Mutating a minibinder against a DUF971 protein

The target is a DUF971 domain-containing protein from Bradymonadaceae.

Target sequence: MSWHPHPTEIRALEDEGILRIKFSDDEEFDYDTVILRGYCPCAVCQGHGSRPLKWNPPKRKSQIVVDDIGQVGNYAMCIAWEDGHNTGVYSWEFLREIVEKPEQIFEEWPVEFEGLDS

Starting minibinder, 91 residues: QLLKALEEIFSSGKIFYGFPRLVRDEDGRMLVYQIRRRIVNGIPILRVNVWAKSKKDISDELLKKIAKLIEKNSGIKVKSIKLREVKYNNQ

Predicted starting complex, target first:
């Protein structure tokens, strides 16, 4: 009974500040890298990992520039950020939850960003 | 006014899909909007979700105006727009 789609394409669009993911169910989502980092699900960022997720605002551009993306099993990806942070495991389920049921995940809604060091 | 704030955002020429975004007007009213983009038989369509702290702040007429604003600035048909209730997860 798993209907959680998996990515068929993952593109980092650095100039736009997004990670574009196309899923097997033909949906395409633009994930702001500032949001992915600020809500990184790893234990360093979230502690126990309970819901709602804590917002940890990035403070420098190197924290939101994607250096590399690796696959973790058949269920997730790991993002390595330019600042060296690489402990976040973003499951396909998580990536869909934050766009489909954001009210169940976030402690507070992200505010619109003006950019880092603007 | 929320619609004016949305006009300013969308007229900037960049509409990002998938992730919900917060907008506030000058009166402190806010909503979260999400524009989901899907390709059906080579034709893009949009489905829009809106969350508000109180459903009383968002009328059906405002939703229709938001949908038309998104269509104007994206060039893509909005197939549906839905108002969803914000649920506080405070247990």
């Amino acid at each position: 009974m798993s209907w959680h789609p998996h990515p068929t394409e993952i593109r980092a669009l650095e100039d736009e500040g997004i990670l574009r993911i196309k899923f097997s169910d033909d949906e395409e989502f633009d994930y702001d890298t500032v949001i992915l980092r600020g809500y990184c699900p790893c234990a360093v960022c979230q502690g126990h990992g309970s819901r709602p997720l804590k917002w940890n605002p990035p403070k420098r551009k190197s924290q939101i520039v994607v250096d590399d993306i690796g696959q973790v099993g058949n269920y997730a990806m790991c993002i390595a950020w330019e600042d060296g942070h690489n402990t976040g495991v973003y499951s396909w389920e998580f990536l869909r939850e934050i766009v489909e049921k954001p009210e169940q995940i976030f402690e507070e809604w992200p505010v619109e960003f003006e950019g880092l060091d603007s | 006014q929320l619609l004016k704030a949305l006009e300013e955002i969308f007229s900037s020429g960049k509409i990002f899909y998938g992730f919900p975004r917060l907008v506030r007007d000058e009166d402190g009213r806010m909503l979260v909007y999400q524009i989901r983009r899907r390709i059906v038989n080579g034709i893009p369509i949009l489905r829009v979700n809106v969350w508000a702290k109180s459903k009383k702040d968002i009328s059906d007429e405002l939703l229709k105006k938001i949908a038309k604003l998104i269509e104007k600035n994206s060039g893509i048909k909005v197939k549906s727009i839905k108002l969803r209730e914000v649920k506080y997860n405070n247990q």

All structures and effects on binding here are computational judgments, not measurements.

The starting binder rests a loop on the target. Its Tyr17 hydrogen-bonds to target Asp30, Phe19 lies against target Ile35, Ile98 and Phe106, and Pro20 meets target Pro102 and Trp109. Arginines on the binder's strands pair with acidic target residues. Each variant is compared with the parent, the best design so far.

1. Problem: Is predicted binding preserved, improved or reduced with glycine in place of Arg36 and glutamate in place of Arg37? Solution: Reduced, with no reliable pose. On the binder's second strand, Arg36 forms salt bridges with target Glu27 and Glu100, and Arg37 with Glu28. Removing positive charge and adding negative probably suits this acidic patch poorly, though the two mutations cannot be judged separately.

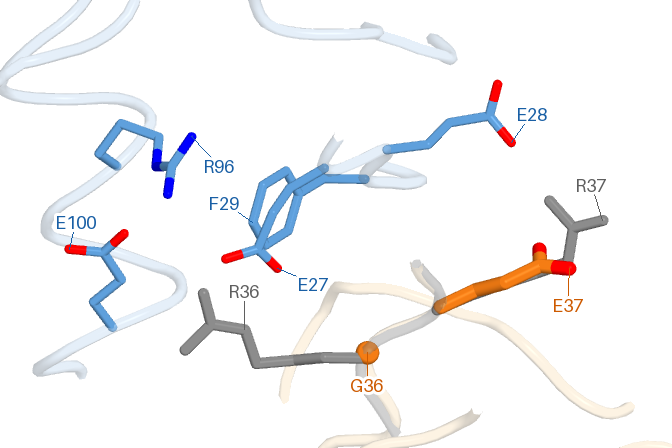
Gly36 and Glu37 overlaid on the parent near target Glu27, Glu28 and Glu100, with old side chains gray, new ones orange and target residues blue. Only one of the repeated predictions is pictured each time, with dashes for its possible hydrogen bonds; the text follows the consensus of the predictions, so the two can differ.

2. Problem: With glutamate in place of Phe19, is the binder expected to become less sticky? Solution: Yes, less sticky, and it cannot be placed with confidence. The parent's loop phenylalanine sits against target Ile35, Ile98 and Phe106, greasy neighbours that offer little to a charged carboxylate.

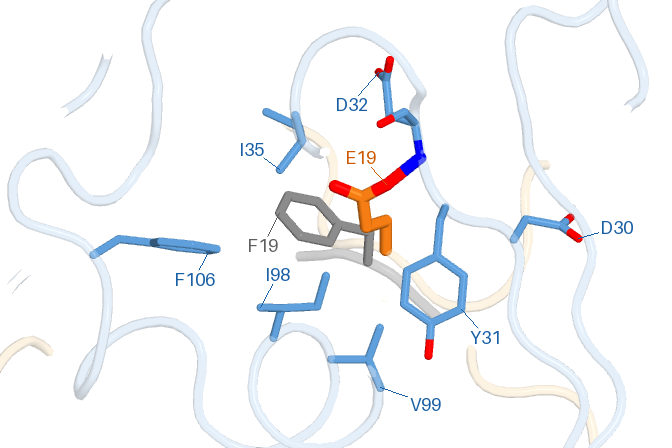
Glutamate in place of Phe19, with target Ile35, Ile98 and Phe106.

3. Problem: Does tyrosine in place of Arg37 weaken or strengthen the modelled grip? Solution: It strengthens it, and this variant becomes the parent. The salt bridge to target Glu28 goes, and the tyrosine only grazes target Asp26, Glu27 and Glu28. Elsewhere, binder Tyr88 gains contact with target Pro110 while binder Pro20 leaves target Pro102. These contacts do not clearly explain the gain.

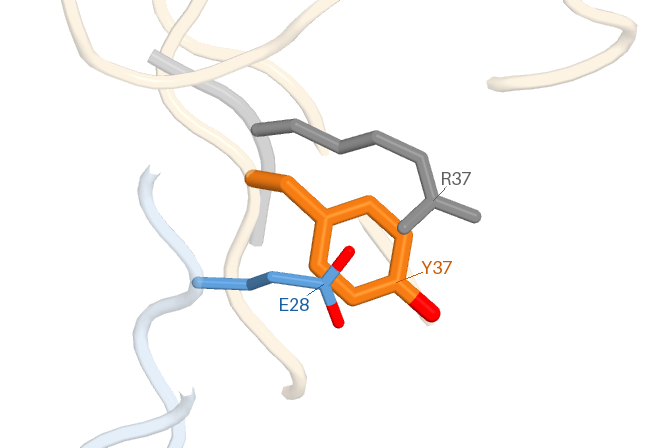
Tyrosine in place of Arg37, beside target Glu28.

4. Problem: Is the version with valine in place of Met30 predicted to bind better than the parent? Solution: No, it is far poorer, with no dependable pose. Met30, on the second strand, only brushes target Pro110, too little contact to account for such a drop.

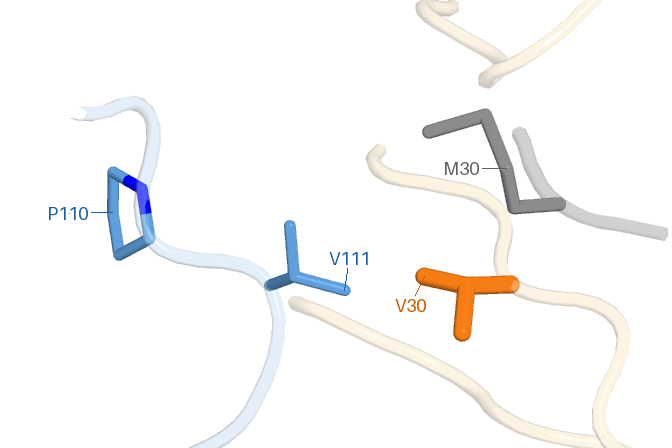
Valine in place of Met30, near target Pro110 and Val111.

5. Problem: Is glutamine in place of Arg36 likely to hurt the interaction? Solution: Yes, it is predicted to hurt badly, leaving the pose uncertain. Arg36 lies against target Phe29 and pairs with Glu27 and Glu100, despite the like charge of target Arg96 nearby. Shorter, neutral glutamine cannot form salt bridges, which suggests that reach and charge matter here.

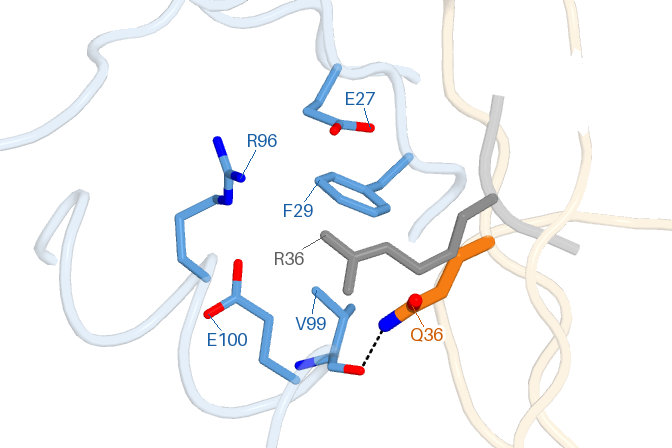
Glutamine in place of Arg36, among target Glu27, Phe29, Arg96 and Glu100.

6. Problem: Is computed binding preserved, improved or reduced with lysine in place of Arg21? Solution: Greatly reduced, and no convincing pose emerges. Arg21, on the first strand, forms a salt bridge with target Asp32. Lysine keeps the charge, so the site may depend on arginine's flat guanidinium group, which can donate hydrogen bonds in several directions.

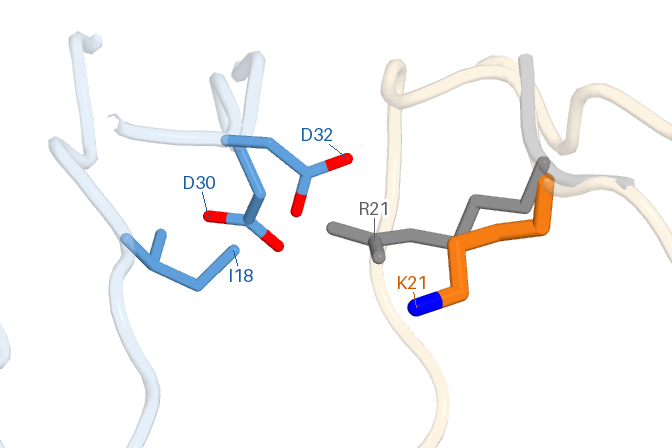
Lys21 overlaid on the parent, near target Ile18, Asp30 and Asp32.

7. Problem: With threonine in place of Phe19, does the binder become less sticky in the prediction? Solution: No, it becomes much stickier and takes over as parent. In the outgoing parent, Phe19 contacts target Tyr31, Ile35, Ile98 and Val99. Threonine keeps Tyr31 and Ile98, pairs backbone to backbone with target Asp30, and hydrogen-bonds to the backbone of target Asp32. The pose shifts: binder Pro20 regains target Pro102, and binder Arg21 reaches target Ile18 and the Glu16 backbone. Binder Arg24 and Arg36 lose salt bridges to target Glu112 and Glu27 respectively. A small, uncharged side chain plausibly lets the loop settle against the target's strand.

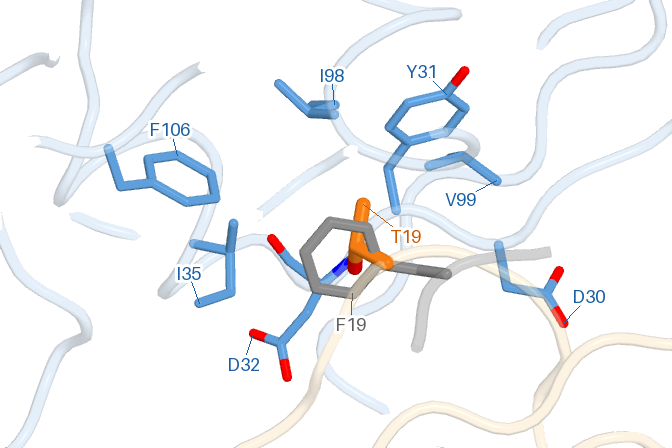
Threonine in place of Phe19, with target Asp30, Tyr31, Asp32 and Ile98.

8. Problem: Do asparagine in place of Asp27 and valine in place of Met30 together weaken or strengthen the predicted grip? Solution: They strengthen it, and both are carried forward. Loop position 27 has no lasting target contact either way. Met30 by now lies against target Val111 and Phe113, whereas valine merely skims Pro110, so the contacts leave the gain unexplained. The same valine fared badly in variant 4. The difference could reflect Thr19 or Asn27, which removes a negative charge from a binder facing an acidic target.

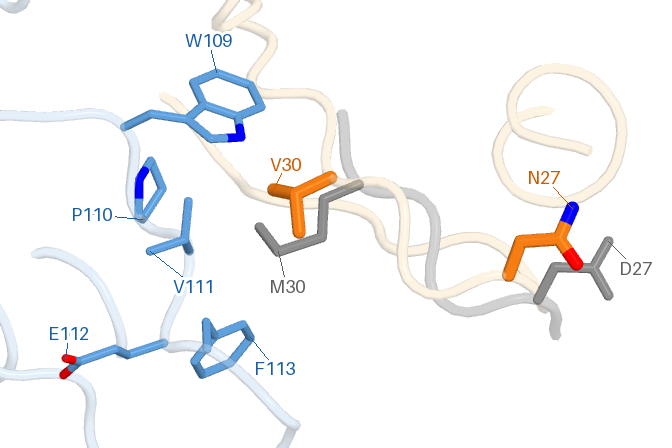
Asn27 and Val30, with target Pro110, Val111 and Phe113.

9. Problem: With arginine in place of Lys14 and methionine in place of Gly18, is the binder expected to beat the parent? Solution: No, it is much poorer and finds no trustworthy pose. In the binder's loop, Lys14 forms a salt bridge with target Glu16, and Gly18 lightly touches target Phe29, Asp30 and Val99. Methionine might crowd that spot, or arginine might disturb the bridge. Neither is tested alone.

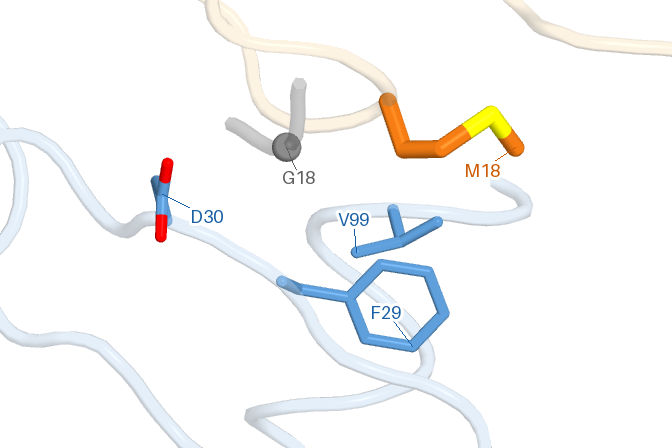
Methionine in place of Gly18, near target Phe29, Asp30 and Val99.

10. Problem: Are leucine in place of Pro20 and phenylalanine in place of Trp51 likely to hurt the interaction? Solution: Yes, severely in the prediction, with the pose unresolved. Pro20 nestles against target Pro102 and Phe106, and Trp51, on the third strand, against target Trp109. Both replacements are hydrophobic, so lost loop rigidity or a smaller aromatic face may be responsible.

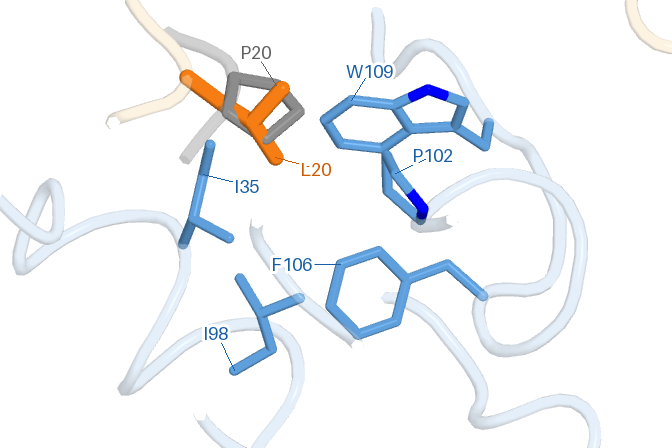
Leucine in place of Pro20, near target Pro102, Phe106 and Trp109.

11. Problem: Is modelled binding preserved, improved or reduced with glutamate in place of Thr19? Solution: Sharply reduced, and the binder adopts a different pose. The hydrogen bonds to target Asp30 and Asp32 disappear, and glutamate ends up against target Trp55, near the like-charged Glu107. As in variant 2, the usual site, hydrophobic and flanked by aspartates, seems to reject an acid.

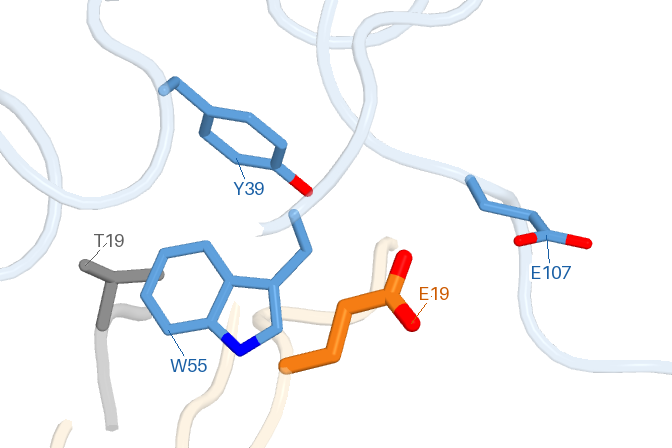
Glutamate in place of Thr19, the designs superimposed, with target Tyr39, Trp55 and Glu107.

12. Problem: With phenylalanine in place of Lys53, is the binder predicted to become less sticky? Solution: Yes, less sticky. This loop lysine hardly reaches target Val111, while phenylalanine packs against it. Binder Tyr88 also gains target Val111, and binder Pro20 gains target Trp109. The added contacts do not explain the decline, though losing a positive charge near an acidic target might.

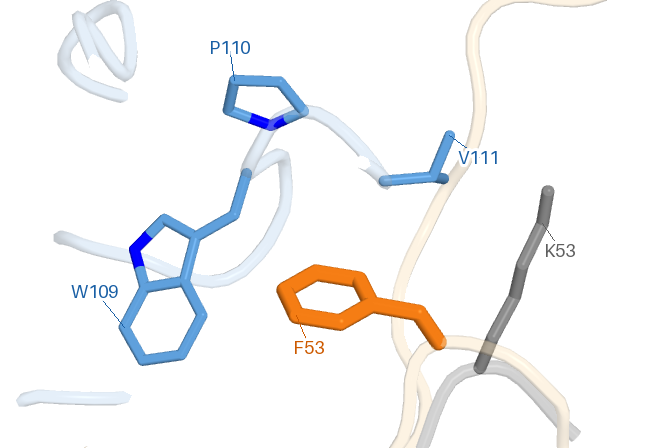
Phenylalanine in place of Lys53, beside target Trp109, Pro110 and Val111.

13. Problem: Does proline in place of Gln34 weaken or strengthen the computed grip? Solution: It weakens it greatly, and no firm pose is found. Gln34, on the second strand, hydrogen-bonds to the backbone of target Val99. Proline cannot donate that bond and, lacking a backbone NH, may also disrupt the binder's sheet.

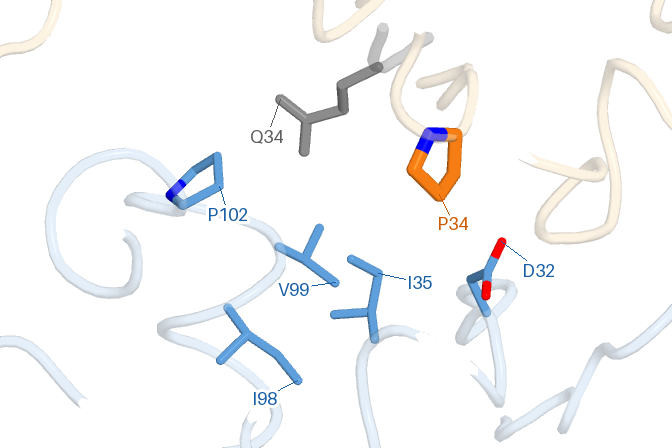
Pro34 overlaid on the parent, near target Ile98, Val99 and Pro102.

14. Problem: With tryptophan in place of Leu22 and arginine in place of Lys53, is this a better predicted binder than the parent? Solution: No, a poorer one. Leu22, on the first strand, fits among target Ile35, Trp55, Pro110 and Phe113. Tryptophan trades Trp55 and Pro110 for target Val34, while position 53 still only grazes target Val111. Binder Lys14 loses its bridge to target Glu16, and binder Arg24 its bond to the target Glu114 backbone. The bulky ring may fit badly, but its effect is not isolated.

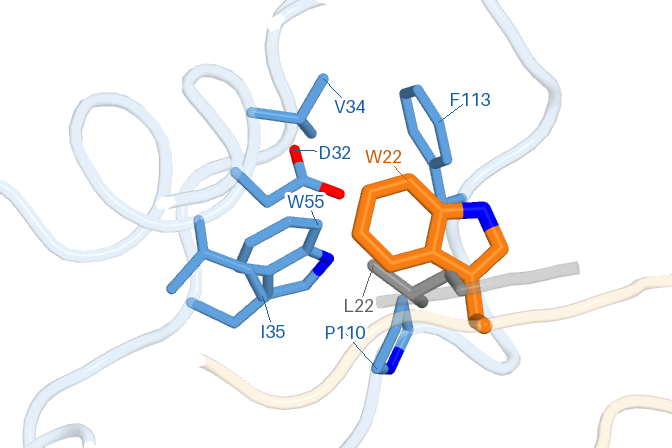
Tryptophan in place of Leu22, among target Val34, Ile35, Trp55 and Phe113.

15. Problem: Is valine in place of Leu31 likely to hurt the interaction? Solution: Yes, the predicted harm is large, and the binder docks differently. Neither residue at this second-strand position holds a steady target contact, so the cause may lie in the binder's own packing.

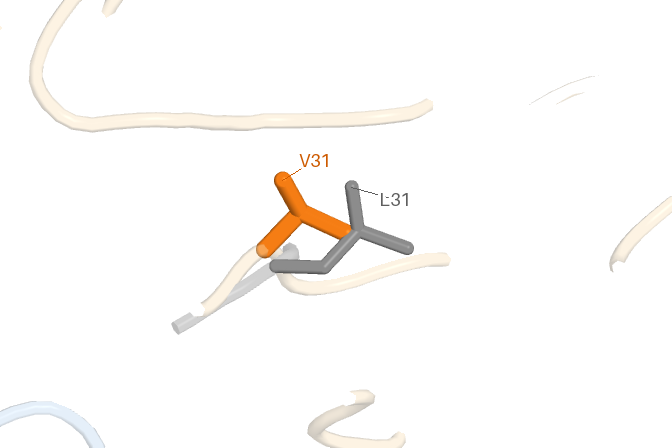
Valine in place of Leu31, the designs superimposed, with no target residue near enough to draw.

16. Problem: Is predicted binding preserved, improved or reduced with serine in place of Thr19? Solution: Roughly preserved, and the parent stays. Serine keeps the hydrogen bonds to target Asp30 and Asp32 and the contact with Tyr31, but loses Ile98. A few contacts from binder Tyr17, Arg21 and Arg24 also lapse. Small size and a hydroxyl seem to matter more than threonine's methyl group.

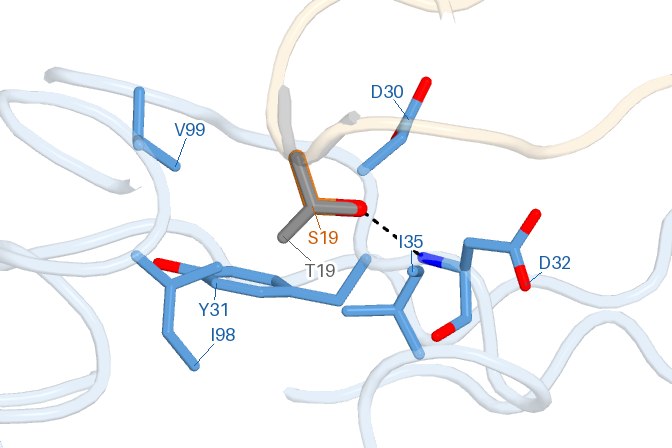
Serine in place of Thr19, with target Asp30, Tyr31, Asp32 and Ile98.

The best design is variant 8, carrying Thr19, Asn27, Val30 and Tyr37. It is predicted to bind far better than the start, with a confidently modelled interface.

Final sequence: QLLKALEEIFSSGKIFYGTPRLVRDENGRVLVYQIRYRIVNGIPILRVNVWAKSKKDISDELLKKIAKLIEKNSGIKVKSIKLREVKYNNQ

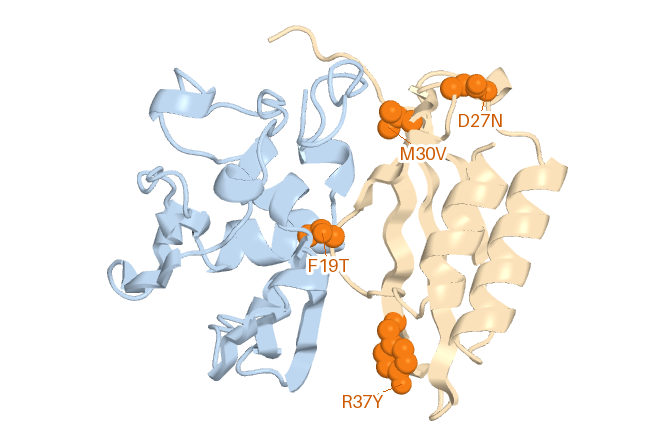
The final complex, target pale blue and binder pale orange, with side chains that differ from the start as orange spheres.

The predictions favor a binder loop that pairs with the target backbone at Asp30, using Tyr17 and a small hydroxyl residue, threonine or serine, at position 19. They favor arginine at 21 for target Asp32, and Gln34 and Arg36 at the backbone of target Val99. The best design also keeps Lys14 opposite target Glu16 and several hydrophobic contacts: Pro20 on target Pro102 and Phe106, Leu22 between target Ile35 and Phe113, and Val32 and Trp51 on target Trp109. These are supported only by the modelled pose or by paired mutations.

The predictions disfavor glutamate at binder position 19, lysine at 21, valine at 31, proline at 34, glutamine at 36 and phenylalanine at 53. Conservative swaps can be costly, extra contacts need not help, and valine at 30 is favored only in the right company.